User: The target is the bacterial small ribosomal subunit protein uS17, and the binder is a nanobody.

Target sequence: MANEQQTQKTQRGRRKERIGVVVSNKMDKTITVAVERLVKHPLYGKYIKRTTKLMAHDEHNEANEGDVVRIMETRPLSKHKRWRLVEIIERAKKIQREETP

Starting nanobody: QVQLQESGGGLVQPGGSLRLSCAASGFTLDDYYMSWVRQAPGEGREWVSSILRITGAAYYADSVKGRFTIARDNVKNTLYLLMDSLKSDDTAVYYCARFSIRERRRSWGQGTQVTVSS

What is the site like?

Expert: It lies mostly on the target's strands, where hydrophobic Ile19, Val21, Val23, Val68 and Ile89 sit among charged Glu36, Lys49, Glu87 and Glu90. All structures and binding effects here are predicted by computation, and none is measured in a laboratory. Numbering runs sequentially along each chain, without an antibody scheme.

User: With the starting nanobody as the incumbent, what does L52M+F99W do?

Expert: The pair is predicted to be harmful. Binder Leu52 in CDR2 rests against target Val21 and Glu36, and binder Phe99 in CDR3 covers target Val68, Ile89 and Glu90. The candidate has no reliable pose, so neither mutation can be singled out.

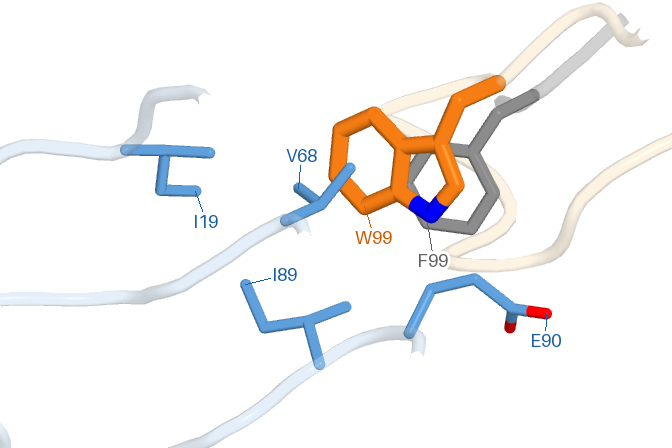
F99W is shown with target Ile19, Val68, Ile89 and Glu90, with the old side chain gray, the new one orange and target residues blue. Only one of the repeated predictions is pictured each time, with dashes for its possible hydrogen bonds; the text follows the consensus of the predictions, so the two can differ.

User: What about Y59W?

Expert: It is predicted to be harmful. In CDR2, binder Tyr59 lies against target Val23 and Ala34. Tryptophan may be too bulky there, though its placement is uncertain.

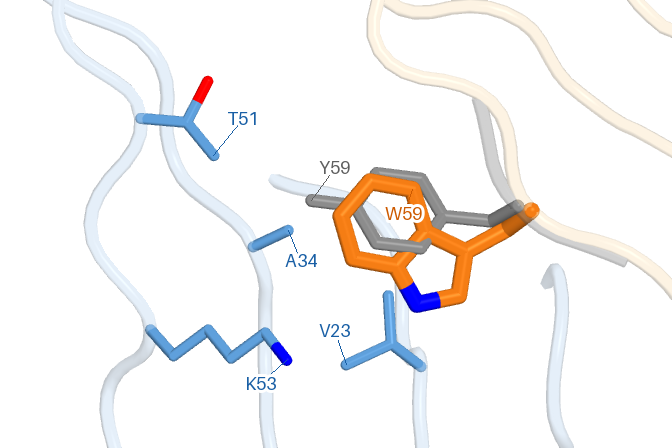
Y59W is shown with target Val23, Ala34, Thr51 and Lys53.

User: And F99R?

Expert: This mutation is predicted to be harmful, and no dependable pose emerges. Although target Glu90 is nearby, arginine probably replaces the ring poorly against target Val68 and Ile89.

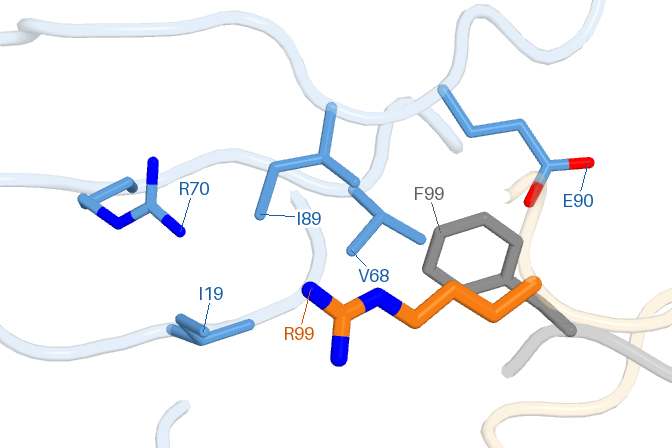
F99R appears beside target Val68, Arg70, Ile89 and Glu90.

User: How does I101R fare?

Expert: The prediction is that it is harmful. Binder Ile101 in CDR3 touches target Ile19, so a charge may be unwelcome at this hydrophobic spot. The new contacts are unresolved.

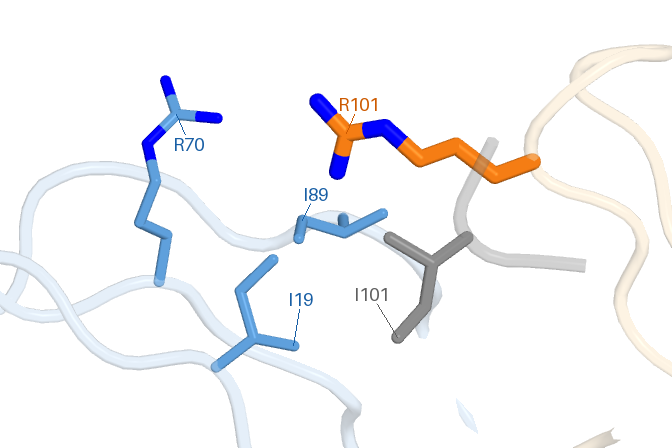
I101R is overlaid on the earlier pose, near target Ile19, Arg70 and Ile89.

User: What about Y59E+I101V?

Expert: Together they are predicted to be harmful. An acid replaces the ring against target Val23 and Ala34, and the side chain facing target Ile19 shortens. Either could cost packing, but the pose is too uncertain to tell.

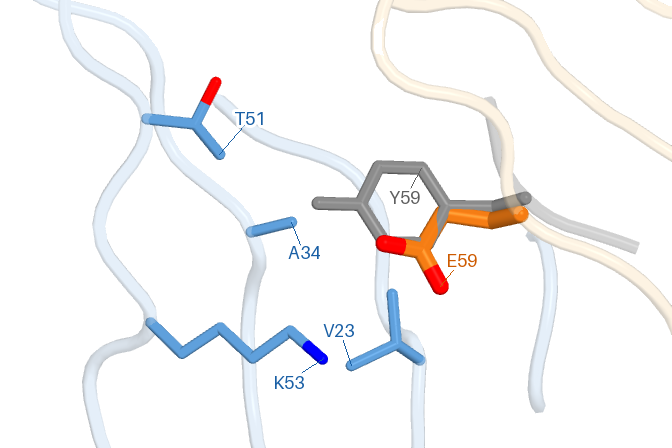
Y59E is shown with target Val23, Ala34, Thr51 and Lys53.

User: And Y33L?

Expert: It is predicted to be harmless, with no clear gain, so the incumbent stays. Binder Tyr33 in CDR1 rests on target Val21, whereas leucine only grazes target Val21 and Val68. Binder Leu52 also loses target Val21. Perhaps in compensation, binder Ala57 reaches target Thr51, and binder Tyr59 reaches target Thr51 and Lys53.

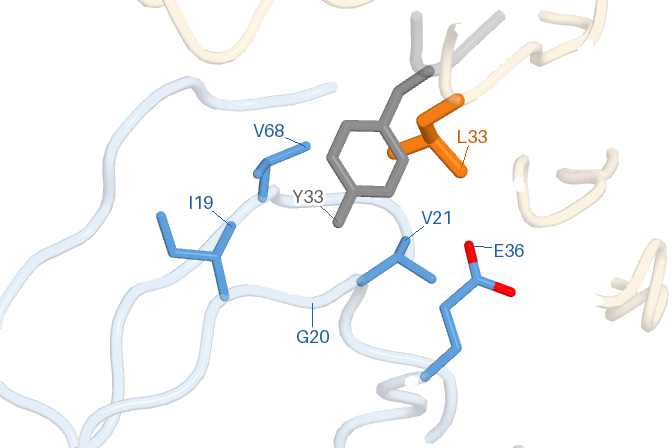
Y33L appears with target Ile19, Val21, Glu36 and Val68.

User: What does R53Y+T55V+I101V do?

Expert: This candidate is predicted to be harmful. In CDR2, binder Arg53 makes a backbone hydrogen bond to target Glu36, and binder Thr55 hydrogen-bonds to target Glu36 and Thr51. Valine lacks threonine's hydroxyl, a plausible cost, but three mutations and an unsettled pose leave the cause open.

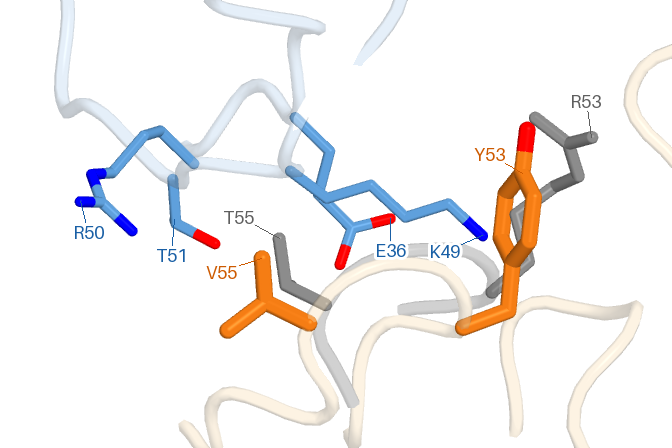
T55V and R53Y are shown with target Glu36, Lys49, Arg50 and Thr51.

User: And I54L?

Expert: It is predicted to be helpful and joins the incumbent. This CDR2 residue keeps its backbone hydrogen bonds to target Glu36 and Lys49, but stops packing against the latter. Binder Lys65 also approaches the like-charged target Lys26. These contacts do not explain the gain.

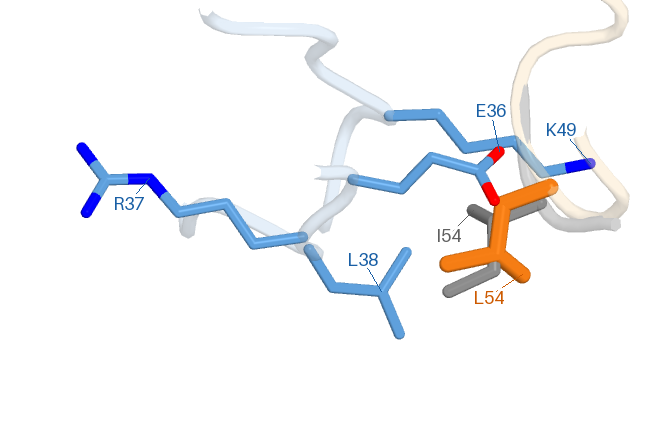
I54L appears beside target Glu36, Arg37, Leu38 and Lys49.

User: What about R53T+L54P?

Expert: The pair is predicted to be very harmful, with no trustworthy pose. Both original residues make backbone hydrogen bonds to target Glu36. Proline lacks an amide hydrogen and restricts the backbone, which may disrupt that pairing at binder position 54.

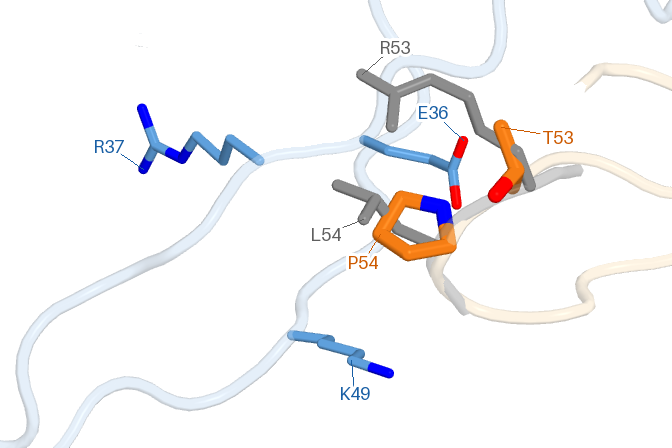
L54P and R53T are overlaid on the earlier pose, near target Glu36, Arg37 and Lys49.

User: How does L29V+R53P+I101M fare?

Expert: It is predicted to be very harmful. Binder Leu29 in CDR1 has no consistent target contact, while binder Arg53 and Ile101 meet target Glu36 and Ile19, respectively. The candidate cannot be placed reliably, and no single mutation can be blamed.

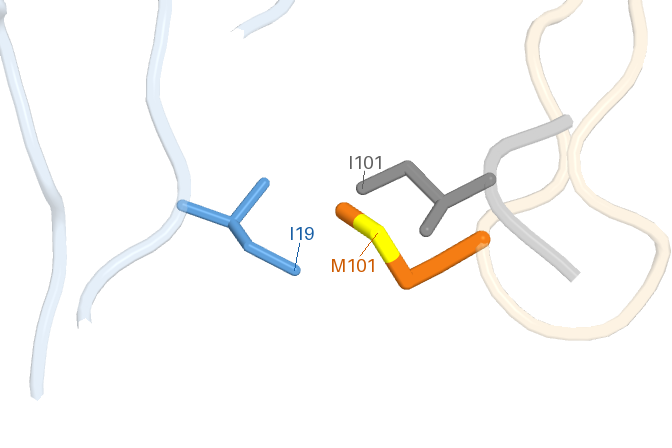
I101M is shown with target Ile19.

User: And Y33I+R53P+R106F?

Expert: This combination is predicted to be very helpful, and all three mutations carry forward. In CDR3, binder Arg106 forms a salt bridge with target Glu90. Phenylalanine gives that up but lies against target Val68, Glu90, Arg91 and Ala92, with a backbone hydrogen bond to that glutamate. Binder Ile33 retains target Val21, and binder Pro53 trades a backbone bond to target Glu36 for packing. Binder Leu52 and Trp108 gain target Ala34 and Ala92, respectively. Broader nonpolar contact may explain the gain, though no mutation is isolated. R53P evidently can belong to either a better or a worse candidate.

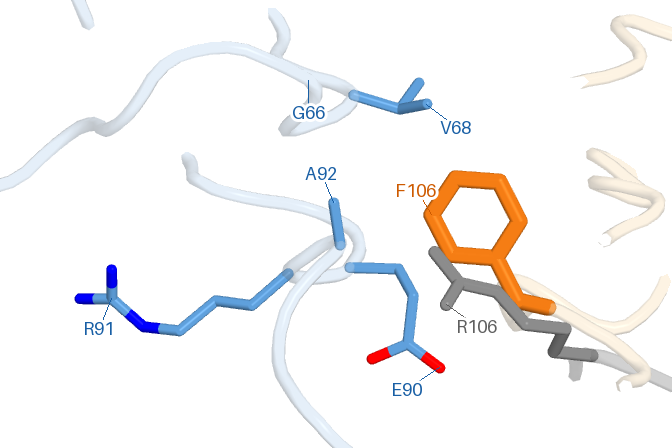
R106F appears with target Val68, Glu90, Arg91 and Ala92.

User: What does P53L+Y59T+R104Y do?

Expert: It is predicted to be very harmful. It removes the proline against target Glu36, the ring now spanning target Val23, Ala34, Thr51 and Lys53, and the CDR3 arginine paired with target Glu87. Any could matter, and the new pose is unresolved.

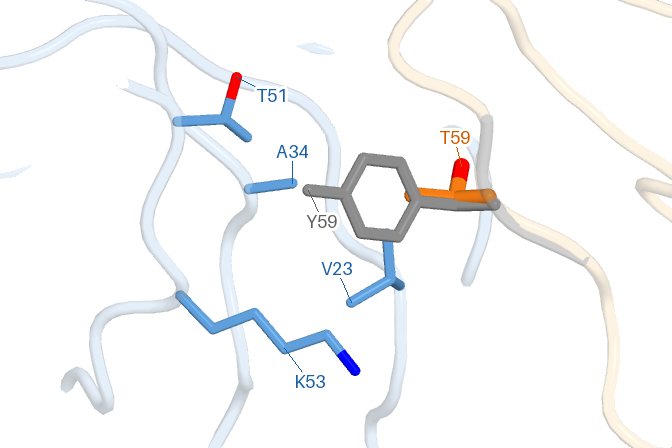
Y59T is overlaid on the earlier pose, near target Val23, Ala34, Thr51 and Lys53.

User: And A57G+R104N?

Expert: A very harmful effect is predicted. Binder Asn104 still touches target Ile89 but loses the salt bridge to target Glu87, while binder Gly57 in CDR2 loses target Thr51. Binder Phe106 also loses its backbone bond and its contact with target Ala92. These losses seem to outweigh removing a positive charge near target Arg70.

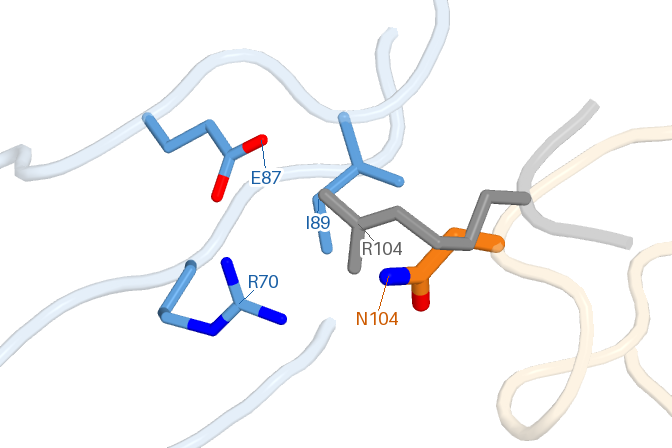
R104N is shown with target Arg70, Glu87 and Ile89.

User: What about L52M+T55S+I101F?

Expert: This candidate is predicted to be very harmful. Binder Ser55 keeps threonine's hydrogen bonds but loses its packing against target Glu36, Lys49 and Arg50. Binder Met52 loses target Ala34, while binder Phe101 retains target Ile19. Preserving hydrogen bonds alone appears insufficient.

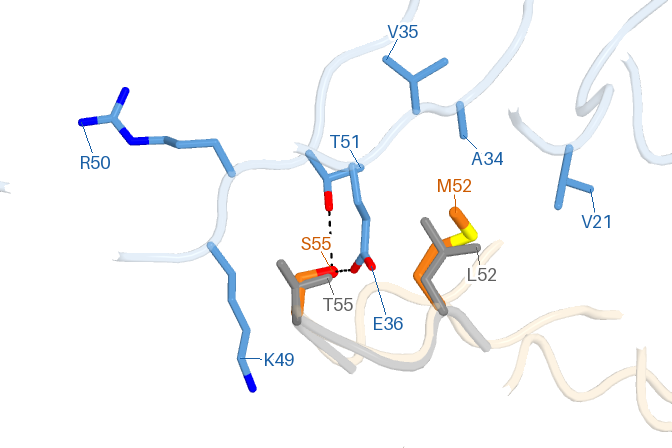
T55S and L52M appear with target Ala34, Glu36, Lys49, Arg50 and Thr51.

User: And P53D+T55N?

Expert: These mutations are predicted to be very harmful. Binder Asp53 puts a negative charge beside target Glu36, probably repelling it. Binder Asn55 loses the hydrogen bonds to target Glu36 and Thr51 and merely brushes target Lys49.

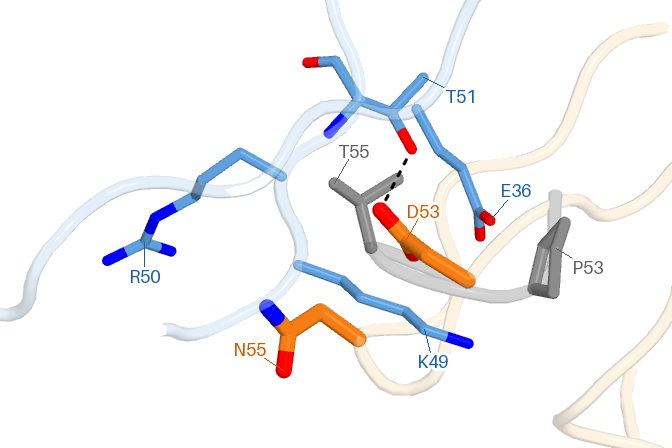
T55N and P53D are shown near target Glu36, Lys49 and Thr51, with the old binder overlaid on the new pose.

User: How does R105Y fare?

Expert: It is predicted to be harmful. Either side chain at this CDR3 position only skims target Glu90. Binder Leu54 loses a contact with target Leu38, but the local contacts offer no explanation.

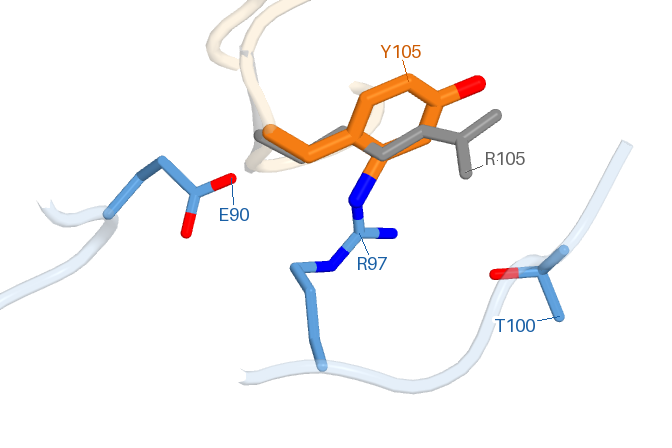
R105Y appears with target Glu90, Arg97 and Thr100.

User: What about L52Y+P53R+R105G?

Expert: The set is predicted to be very harmful. Tyrosine may crowd target Ala34 and Glu36, where leucine fits, and losing proline while adding glycine may loosen the loops. Without a credible pose, both ideas remain tentative.

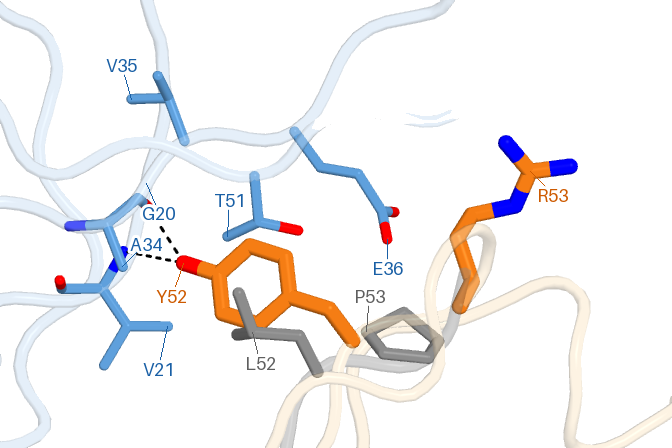
L52Y and P53R are shown with target Val21, Ala34, Glu36 and Thr51.

User: And Y59F+I101M?

Expert: The pair is predicted to be helpful and enters the incumbent. Binder Phe59 keeps tyrosine's contacts with target Val23, Ala34, Thr51 and Lys53, suggesting the hydroxyl is dispensable. Binder Met101 retains target Ile19 and adds target Ile89, perhaps through its longer, flexible reach. Their contributions cannot be separated.

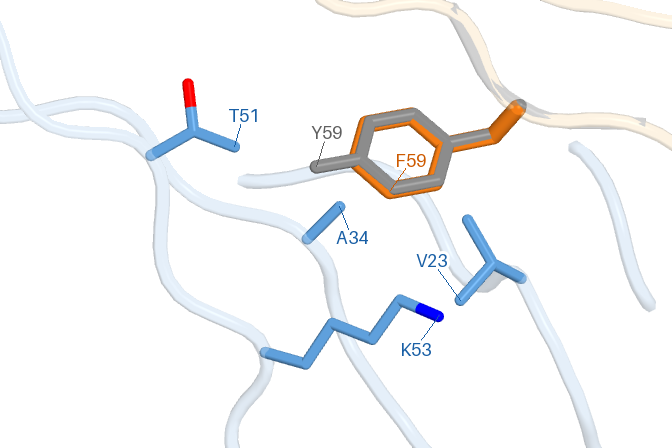
Y59F appears beside target Val23, Ala34, Thr51 and Lys53.

User: What does I33A+R104W+F106V do?

Expert: It is predicted to be very harmful. The side chains facing target Val21 and Val68 shrink, and target Glu87 loses its positive partner. Each is a plausible cost, but the new contacts cannot be established.

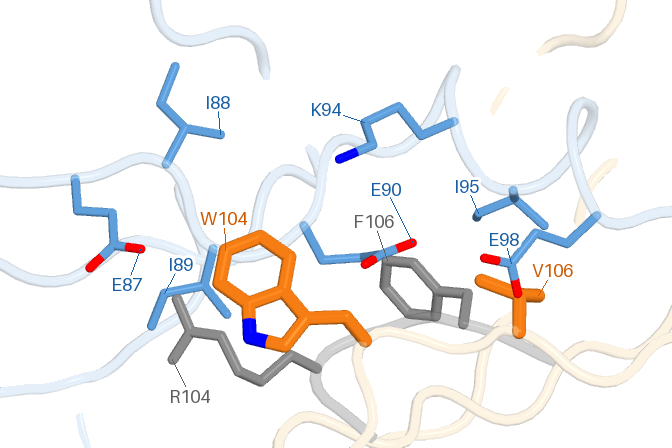
F106V and R104W are shown with target Glu87, Ile89 and Glu90.

User: Which design is best overall?

Expert: The incumbent carrying Y33I+R53P+I54L+Y59F+I101M+R106F is predicted to be far better than the start, with a confidently modelled interface.

Its sequence: QVQLQESGGGLVQPGGSLRLSCAASGFTLDDYIMSWVRQAPGEGREWVSSILPLTGAAFYADSVKGRFTIARDNVKNTLYLLMDSLKSDDTAVYYCARFSMRERRFSWGQGTQVTVSS

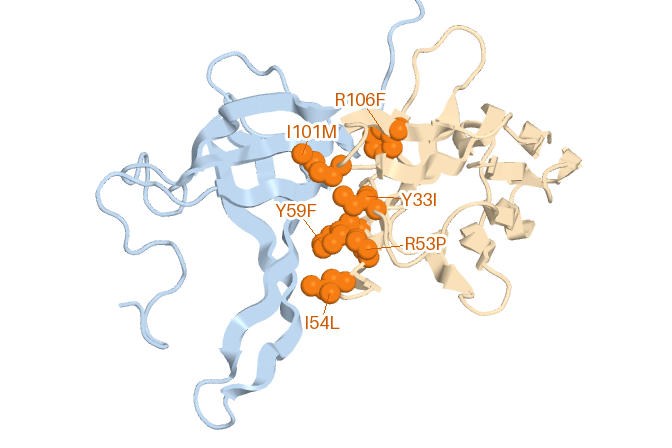
The final complex shows the target in pale blue and the binder in pale orange, with side chains that differ from the start as orange spheres.

User: What does this target want from a binder?

Expert: The predictions favor well-fitted hydrophobic side chains around a few polar anchors. In CDR2, binder Leu52, Pro53, Leu54 and Thr55 surround target Glu36, with Leu54 supplying a backbone hydrogen bond and Thr55 both hydrogen bonds and packing. Binder position 59 suits a single aromatic ring over target Val23 and Ala34, while binder Ile33 covers target Val21.

In CDR3, binder Phe99, Met101 and Phe106 together cover target Ile19, Val68, Ile89 and Ala92, and binder Arg104 supplies the positive charge for target Glu87.

The predictions disfavor arginine at binder positions 99 and 101, tryptophan at 59 and tyrosine at 105. Less certainly, because the evidence comes from combined mutations, they also argue against an acid at binder position 53, proline at 54, and replacing Leu52, Thr55 or Arg104.